Researcher: The target is bacterial glutamyl-tRNA(Gln) amidotransferase subunit E, with this sequence: MSIIKDTIKAAMKEAMRAKEKERLSTIRMIQAEFKRIEVDERIEIDDERVLVVLDKMSKQRRDSMSQFQDAGRDELAAKEQADLDVIQSFLPAQLTADEIDQIVAQAITDSGAASMQDMGKVMAIVKPQIQGRADAGAVSGIVKAKLNA

The starting minibinder is: SIFREVRRLLRKYRKLAAEGPLTEKEKREMKRAVKKGARKLRRAGEDPGASAAEKQRALDFLYDLWELLRDNGATMDDLEFIRETIKAIEKS

Here is the predicted structure of the unmutated complex.
């Protein structure tokens, strides 16, 4: 069961109704990726897996956009930016610095962490709360800084 | 030549796509042809004897193939293959 997949399906119907050709094309590409995974792995995709796919598609678009800009192909880079905008509209809201601070502070308290030796315990609590909503490497750096203070 | 072969490939599928969405069979055939053409373009672009113009021509055709795939429902992996091919030529 995937709430995000259902949201994307509804957005496809709305894009068809509104005759938004480029948005519809991007949504169809997203759905094709879900179907490929469902067929290849013989599963029904869930929200966790949908977020993984959307994150990967987003990264690919950023990498392509940078490469095309460096090559002077700004028209192709603009197509990548448009795709990225649509993909990111289906991702959950990103965590603010304050929200990340609160999650980390609470995880340190809940784990009883006192030193870098406890890093793994802290991250085990933090990772599920930040998945798809923050850069895990950046958050890991915040945890390290707090444990070394 | 490989450049004539790719030009013919682009012309064929652009015409088909203009007549309506590609069928699933046509998409599979297009993907196979694009991958074959991309590999040949890579060999041409990575050739130590290739002129700067020949290298750039190979790159230009690869951007056209990327756009053809993107516009006709290609997967992330298909698009990444073309992008990696472009990178390989640029680094050669």
């Amino acid at each position: 069961m995937s709430i995000i997949k259902d949201t994307i399906k509804a957005a496809m119907k709305e894009a068809m109704r509104a005759k938004e050709k480029e948005r519809l094309s991007t949504i169809r590409m997203i759905q094709a990726e879900f179907k490929r995974i469902e067929v290849d792995e013989r599963i029904e995709i869930d929200d966790e897996r949908v977020l993984v796919v959307l994150d990967k598609m987003s990264k690919q678009r950023r990498d392509s956009m940078s490469q095309f800009q460096d090559a002077g192909r700004d028209e192709l880079a603009a197509k990548e930016q448009a795709d990225l905008d649509v993909i990111q509209s289906f991702l959950p809201a990103q965590l603010t610095a304050d929200e990340i601070d609160q999650i980390v502070a609470q995880a340190i308290t809940d784990s009883g962490a006192a030193s870098m030796q406890d890093m793994g315990k802290v991250m085990a609590i933090v990772k599920p709360q930040i998945q798809g909503r923050a850069d895990a490497g950046a958050v890991s750096g915040i945890v390290k800084a707090k444990l070394n203070a | 030549s490989i450049f004539r072969e790719v030009r013919r490939l682009l012309r064929k599928y652009r015409k088909l796509a203009a007549e309506g969405p590609l069928t699933e069979k046509e998409k599979r055939e297009m993907k196979r042809a694009v991958k074959k053409g991309a590999r040949k373009l890579r060999r041409a672009g990575e050739d130590p004897g290739a002129s700067a113009a020949e290298k750039q021509r190979a790159l230009d055709f690869l951007y056209d193939l990327w756009e053809l795939l993107r516009d006709n429902g290609a997967t992330m992996d298909d698009l990444e293959f073309i992008r990696e091919t472009i990178k390989a030529i640029e680094k050669s």

Modeller: The structures and binding effects discussed here are all inferred by computation, not observed.

Researcher: The first candidate puts tryptophan in place of the binder's Arg70, on helix 3, and serine in place of Thr75, in a loop. Does that do anything to binding at all?

Modeller: Yes, it greatly weakens predicted binding. Arg70 forms salt bridges with the target's Glu80 and Asp83, while Thr75 only grazes target Glu33 and Arg36. Losing the positive charge is a plausible cause, but the swaps come together and the candidate has no reliable pose.

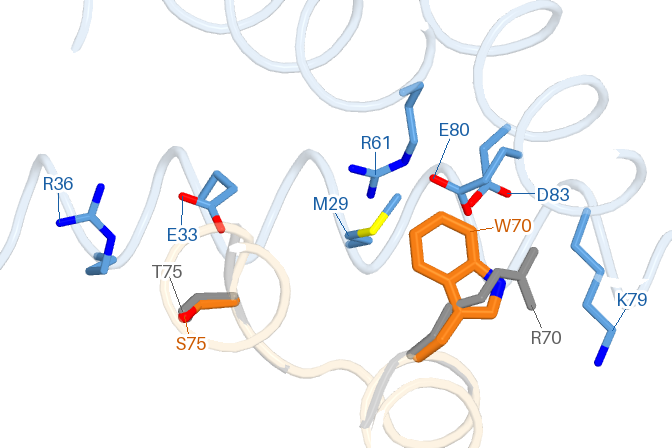
Tryptophan in place of Arg70 and serine in place of Thr75 are laid onto the earlier pose, with old side chains gray, new ones orange and target residues, including Glu33, Glu80 and Asp83, blue. Throughout, dashed lines are the polar contacts of just the one model drawn; a bond that most other predictions lack is treated as absent in the text.

Researcher: Do methionine in place of Glu67, on helix 3, and lysine in place of Thr75 give the binder better affinity than it starts with?

Modeller: No, far poorer predicted affinity. Glu67 rests against the target's Leu76 and pairs with its Lys79. Methionine cannot form that salt bridge, and the new lysine might repel target Arg36, though the pose is too uncertain to say. The starting design stays.

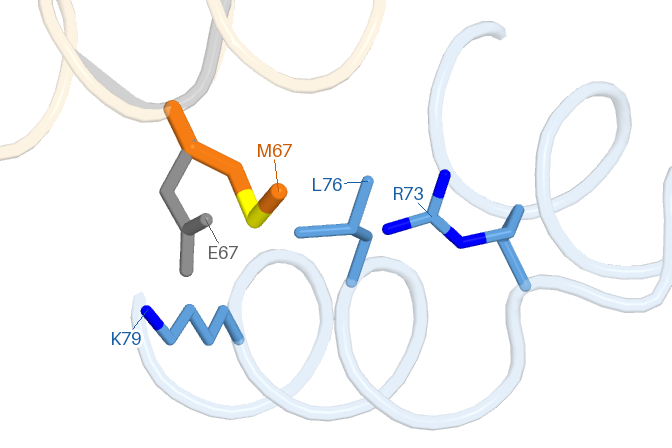
Methionine in place of Glu67 is laid onto the earlier pose beside target Arg73, Leu76 and Lys79.

Researcher: Is lysine in place of Arg83, on the binder's helix 4, an upgrade?

Modeller: No, more of a sidegrade in the predictions, so it is not kept. Arginine lies against target Ser64 and Gln67 and hydrogen-bonds to the latter. Lysine bonds to Ser64 instead. Elsewhere, binder Glu67 loses target Leu76, while gains include binder Lys87 reaching Gln67. Another long, positive side chain seems acceptable here.

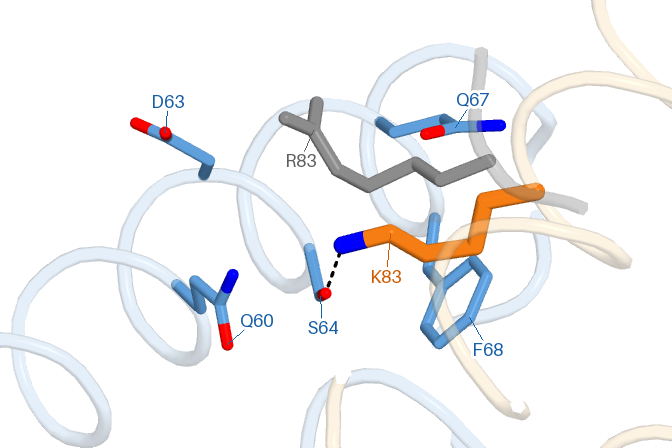
Lysine in place of Arg83 is shown with target Ser64, Gln67 and Phe68.

Researcher: What do phenylalanine in place of Trp66, on helix 3, and tyrosine in place of Met76, on helix 4, do to the binder's affinity?

Modeller: They lower the computed affinity sharply, and both are dropped. Trp66 sits against target Phe68, Leu76 and Glu80, and Met76 nestles among target Glu33, Lys56, Met57 and Gln60. A rigid ring may fit poorly where flexible methionine lies, but no dependable pose emerges, and neither swap can be blamed alone.

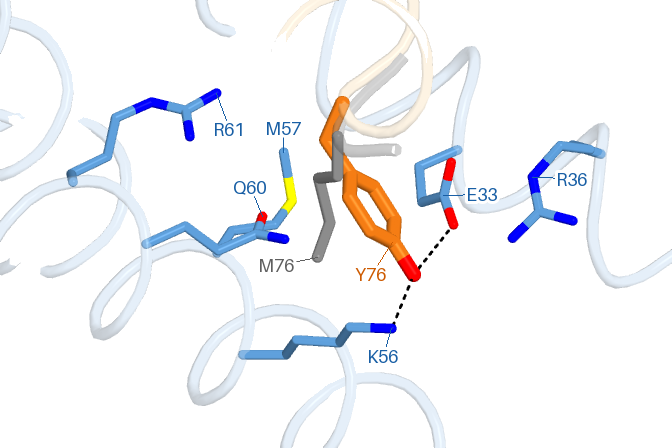
Tyrosine in place of Met76 is shown with target Glu33, Lys56, Met57 and Gln60.

Researcher: Is binding lower or higher with tyrosine in place of the binder's Trp66?

Modeller: Higher, as modelled, making this the best design so far. Tyrosine keeps the contacts with target Phe68, Leu76 and Glu80 and adds a hydrogen bond to Glu80. A ring with a hydroxyl probably suits this greasy patch with an acidic edge. Elsewhere, binder Asp60 gains a salt bridge to target Arg73, while binder Asp71 loses one to target Lys79.

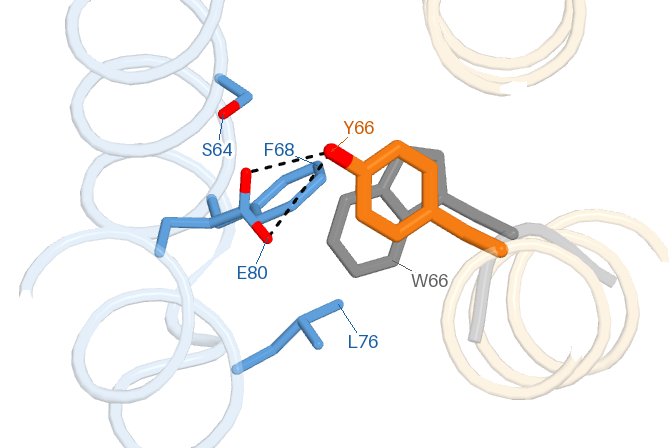
Tyrosine in place of Trp66 is shown with target Phe68, Leu76 and Glu80.

Researcher: With Tyr66 carried forward, does glutamate in place of Asp78, on the binder's helix 4, do anything to binding?

Modeller: Not really, it is predicted to be neutral and is not adopted. Neither acid holds a lasting contact with the target, so the extra length seems to matter little, despite some added contacts elsewhere.

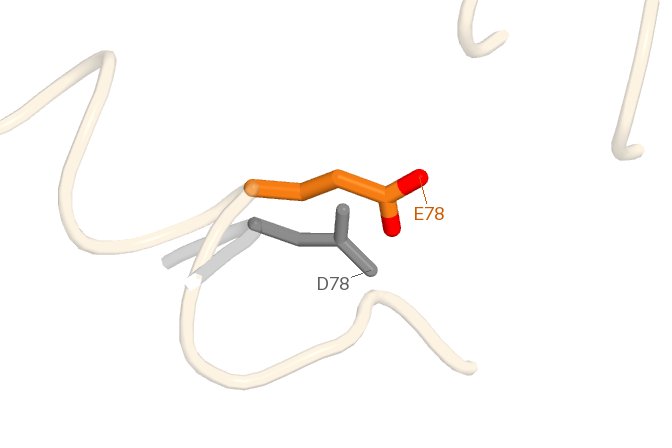
Glutamate in place of Asp78 is shown with no target residue near enough to draw.

Researcher: Do tyrosine in place of Arg70 and threonine in place of Arg83 give the binder better affinity than the best design so far?

Modeller: No, much poorer modelled affinity. Tyrosine hydrogen-bonds to target Asp83 but cannot replace arginine's salt bridges to target Glu22, Glu80 and Asp83. The short threonine hardly reaches target Ser64 and Gln67, and the hydrogen bonds there disappear. The whole binder shifts too, and either swap could contribute.

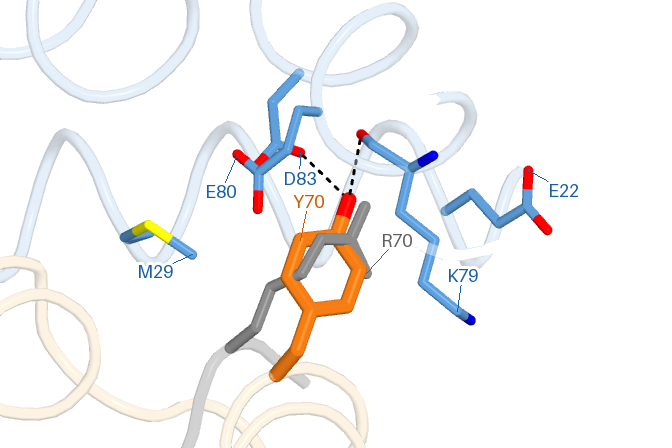
Tyrosine in place of Arg70 is shown with target Glu22, Lys79, Glu80 and Asp83.

Researcher: Is it an upgrade to put phenylalanine in place of Tyr63, on the binder's helix 3, and valine in place of Ile89, on helix 4?

Modeller: No, a predicted sidegrade, and neither is kept. Phenylalanine covers target Phe68, Arg73 and Leu76 as tyrosine does, and adds Ala71, suggesting that the ring matters more than the hydroxyl. Binder position 89 has no stable contact with the target either way.

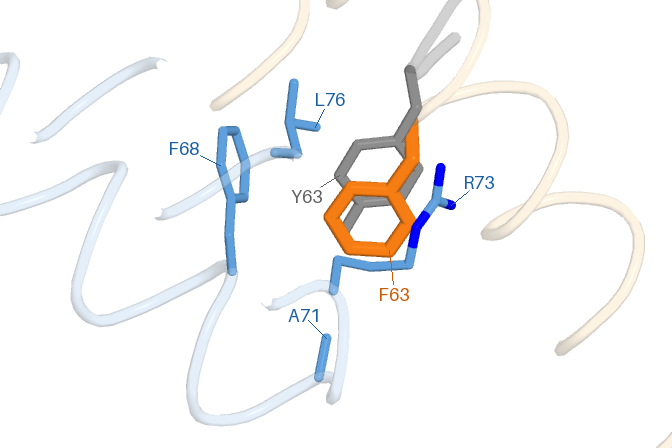
Phenylalanine in place of Tyr63 is shown with target Phe68, Ala71, Arg73 and Leu76.

Researcher: What happens to affinity with histidine in place of the binder's Glu67 and valine in place of its own Glu80, on helix 4?

Modeller: It is expected to fall steeply. Binder Glu80 only brushes target Gln60, whereas Glu67 has the salt bridge to target Lys79. Both candidates that remove Glu67 lack a trustworthy pose, which hints that its charge matters, though each carries another swap.

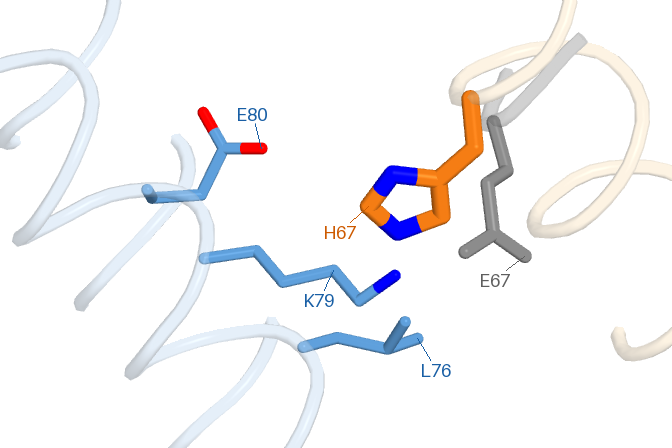
Histidine in place of Glu67 is shown with target Leu76, Lys79 and Glu80.

Researcher: Is binding lower or higher with lysine in place of Arg57, on the binder's helix 3, and alanine in place of Gly73, in the following loop?

Modeller: Higher by prediction, and both join the best design so far. Position 57 makes no persistent target contact before or after. Glycine merely skims target Ala32, while alanine settles against target Arg28, and nearby binder Thr75 now leans on target Glu33. The added methyl may help seat the loop, but its effect is not isolated.

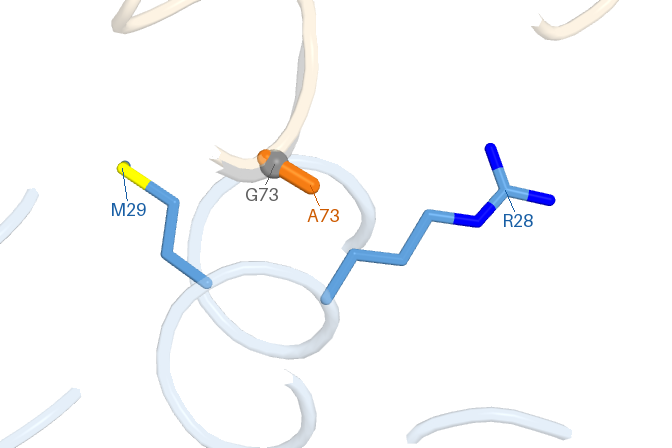
Alanine in place of Gly73 is shown with target Arg28 and Met29.

Researcher: Does putting glycine back in place of the binder's Ala73, with arginine in place of Lys87 on helix 4, affect binding at all?

Modeller: Yes, it weakens computed binding. Glycine gives up the contact with target Arg28, while arginine hydrogen-bonds to target Gln67, which lysine simply rests against. That fits a useful role for alanine, although the arginine could also cost something.

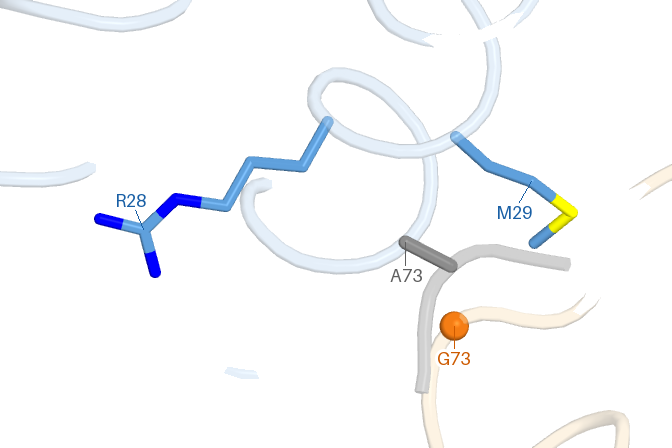
Glycine in place of Ala73 is shown with target Arg28 and Met29.

Researcher: Does tryptophan in place of the binder's Tyr66 give better affinity than the best design so far has?

Modeller: No, poorer predicted affinity, so tyrosine stays. Tryptophan touches the same target residues but lacks the hydrogen bond to target Glu80, and binder Arg70 loses its salt bridge to that same acid. The swap now favors tyrosine in both directions, plausibly because of its hydroxyl.

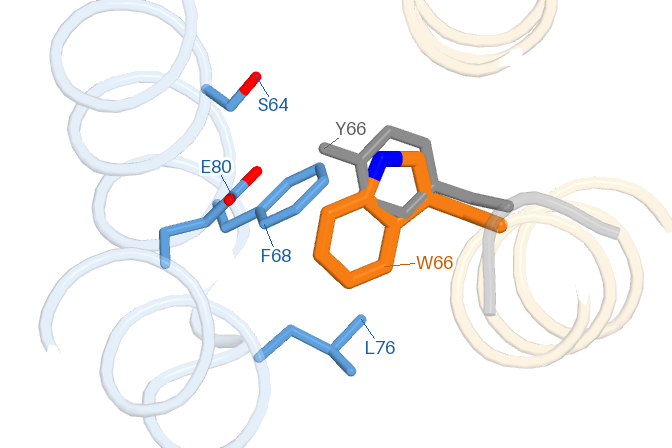
Tryptophan in place of Tyr66 is shown with target Phe68, Leu76 and Glu80.

Researcher: Is glutamate in place of Pro21, in a binder loop, together with glutamate in place of Asp78, an upgrade?

Modeller: Yes, a predicted upgrade, and the pair is carried forward. Proline has no regular partner on the target, but Glu21 forms a salt bridge with target Arg28. Binder Arg70 also gains a backbone hydrogen bond with target Ser25. Glu78 still has no lasting contact and is neutral alone in the earlier candidate, so Glu21 is the likelier cause.

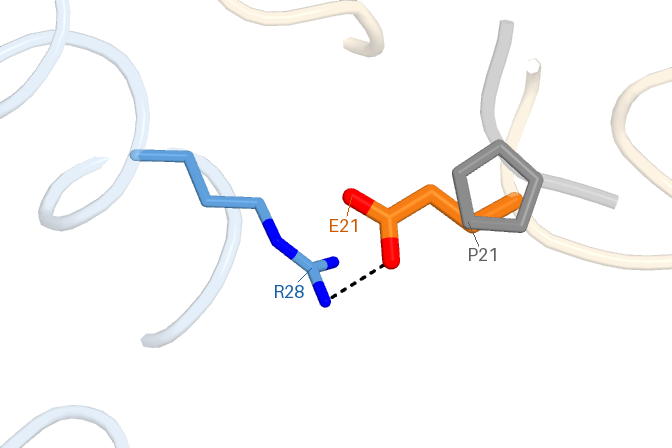
Glutamate in place of Pro21 is shown with target Arg28.

Researcher: What do tryptophan in place of Met76 and asparagine in place of Lys87 do to the binder's affinity?

Modeller: They lower it in the predictions. Tryptophan keeps target Met57 but otherwise meets different target residues, including Met29, Ile30 and Ile87, while asparagine hydrogen-bonds to target Gln67. The binder moves, gaining other salt bridges but losing those from its Glu21 and Asp60. The bulky ring may be accommodated at the expense of the wider fit, though the swaps are not separated.

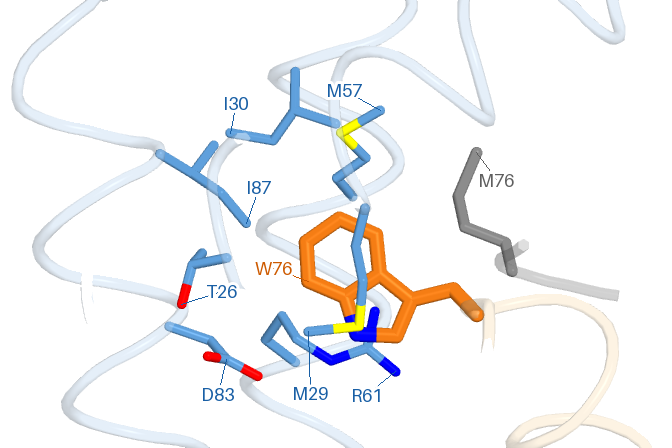
Tryptophan in place of Met76 is shown with target Met29, Ile30, Met57 and Ile87.

Researcher: Is binding lower or higher with serine in place of the binder's Arg83?

Modeller: Lower, as computed. Serine retains a backbone hydrogen bond with target Gln67, but loses arginine's other hydrogen bond to it and the packing against target Asp63, Ser64 and Phe68. Since lysine is tolerated, length, positive charge or both probably matter.

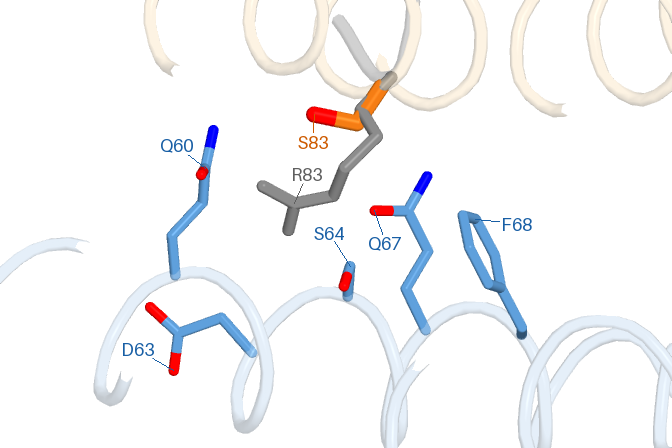
Serine in place of Arg83 is shown with target Asp63, Ser64, Gln67 and Phe68.

Researcher: Do glutamate in place of the binder's Arg83 and glutamine in place of its Lys87 do anything to binding?

Modeller: Yes, they weaken predicted binding severely. Both original residues contact target Gln67, and Arg83 also lies against target Asp63, which could repel a glutamate. With two swaps and no credible pose, that remains an inference.

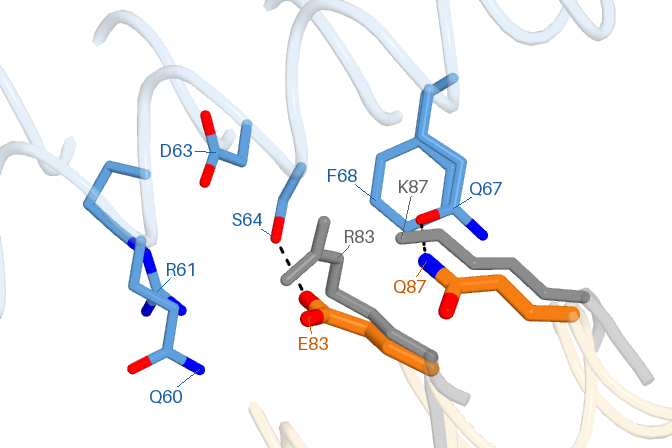
Glutamate in place of Arg83 and glutamine in place of Lys87 are shown with target Asp63, Ser64 and Gln67.

Researcher: Which design is best overall?

Modeller: The one carrying Glu21, Lys57, Tyr66, Ala73 and Glu78. It is predicted to bind far better than the start, with a confidently modelled interface. Its sequence is: SIFREVRRLLRKYRKLAAEGELTEKEKREMKRAVKKGARKLRRAGEDPGASAAEKQKALDFLYDLYELLRDNAATMDELEFIRETIKAIEKS

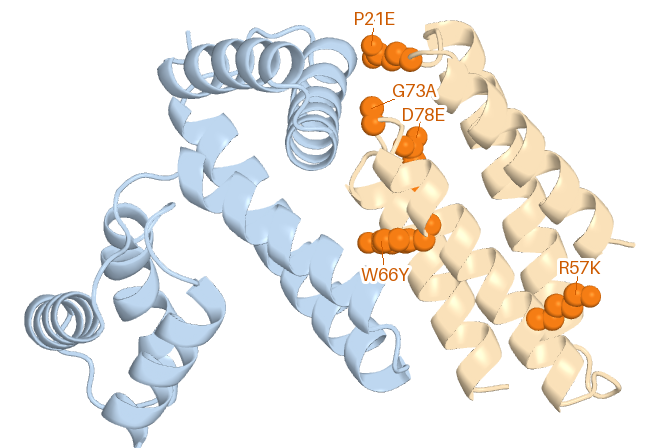
The whole final complex is shown with the target pale blue, the binder pale orange and side chains that differ from the start as orange spheres.

Researcher: What does this target want from a binder?

Modeller: On binder helix 3, the predictions favor aromatic rings against target Phe68 and Leu76: tyrosine or phenylalanine at 63, and tyrosine at 66, where it also bonds to target Glu80. They appear to favor matching charges alongside, with Arg70 facing target Glu80 and Asp83, and Glu67 facing target Lys79, although that evidence comes from paired swaps.

On helix 4, they favor a long, positive side chain at 83 and probably flexible methionine at 76. In the loops, an acid at 21 and alanine at 73 seem to help by engaging target Arg28. The predictions argue against short side chains at binder position 83 and, less directly, against an acid there, bulky rings at 70 or 76, and giving up the negative charge at 67.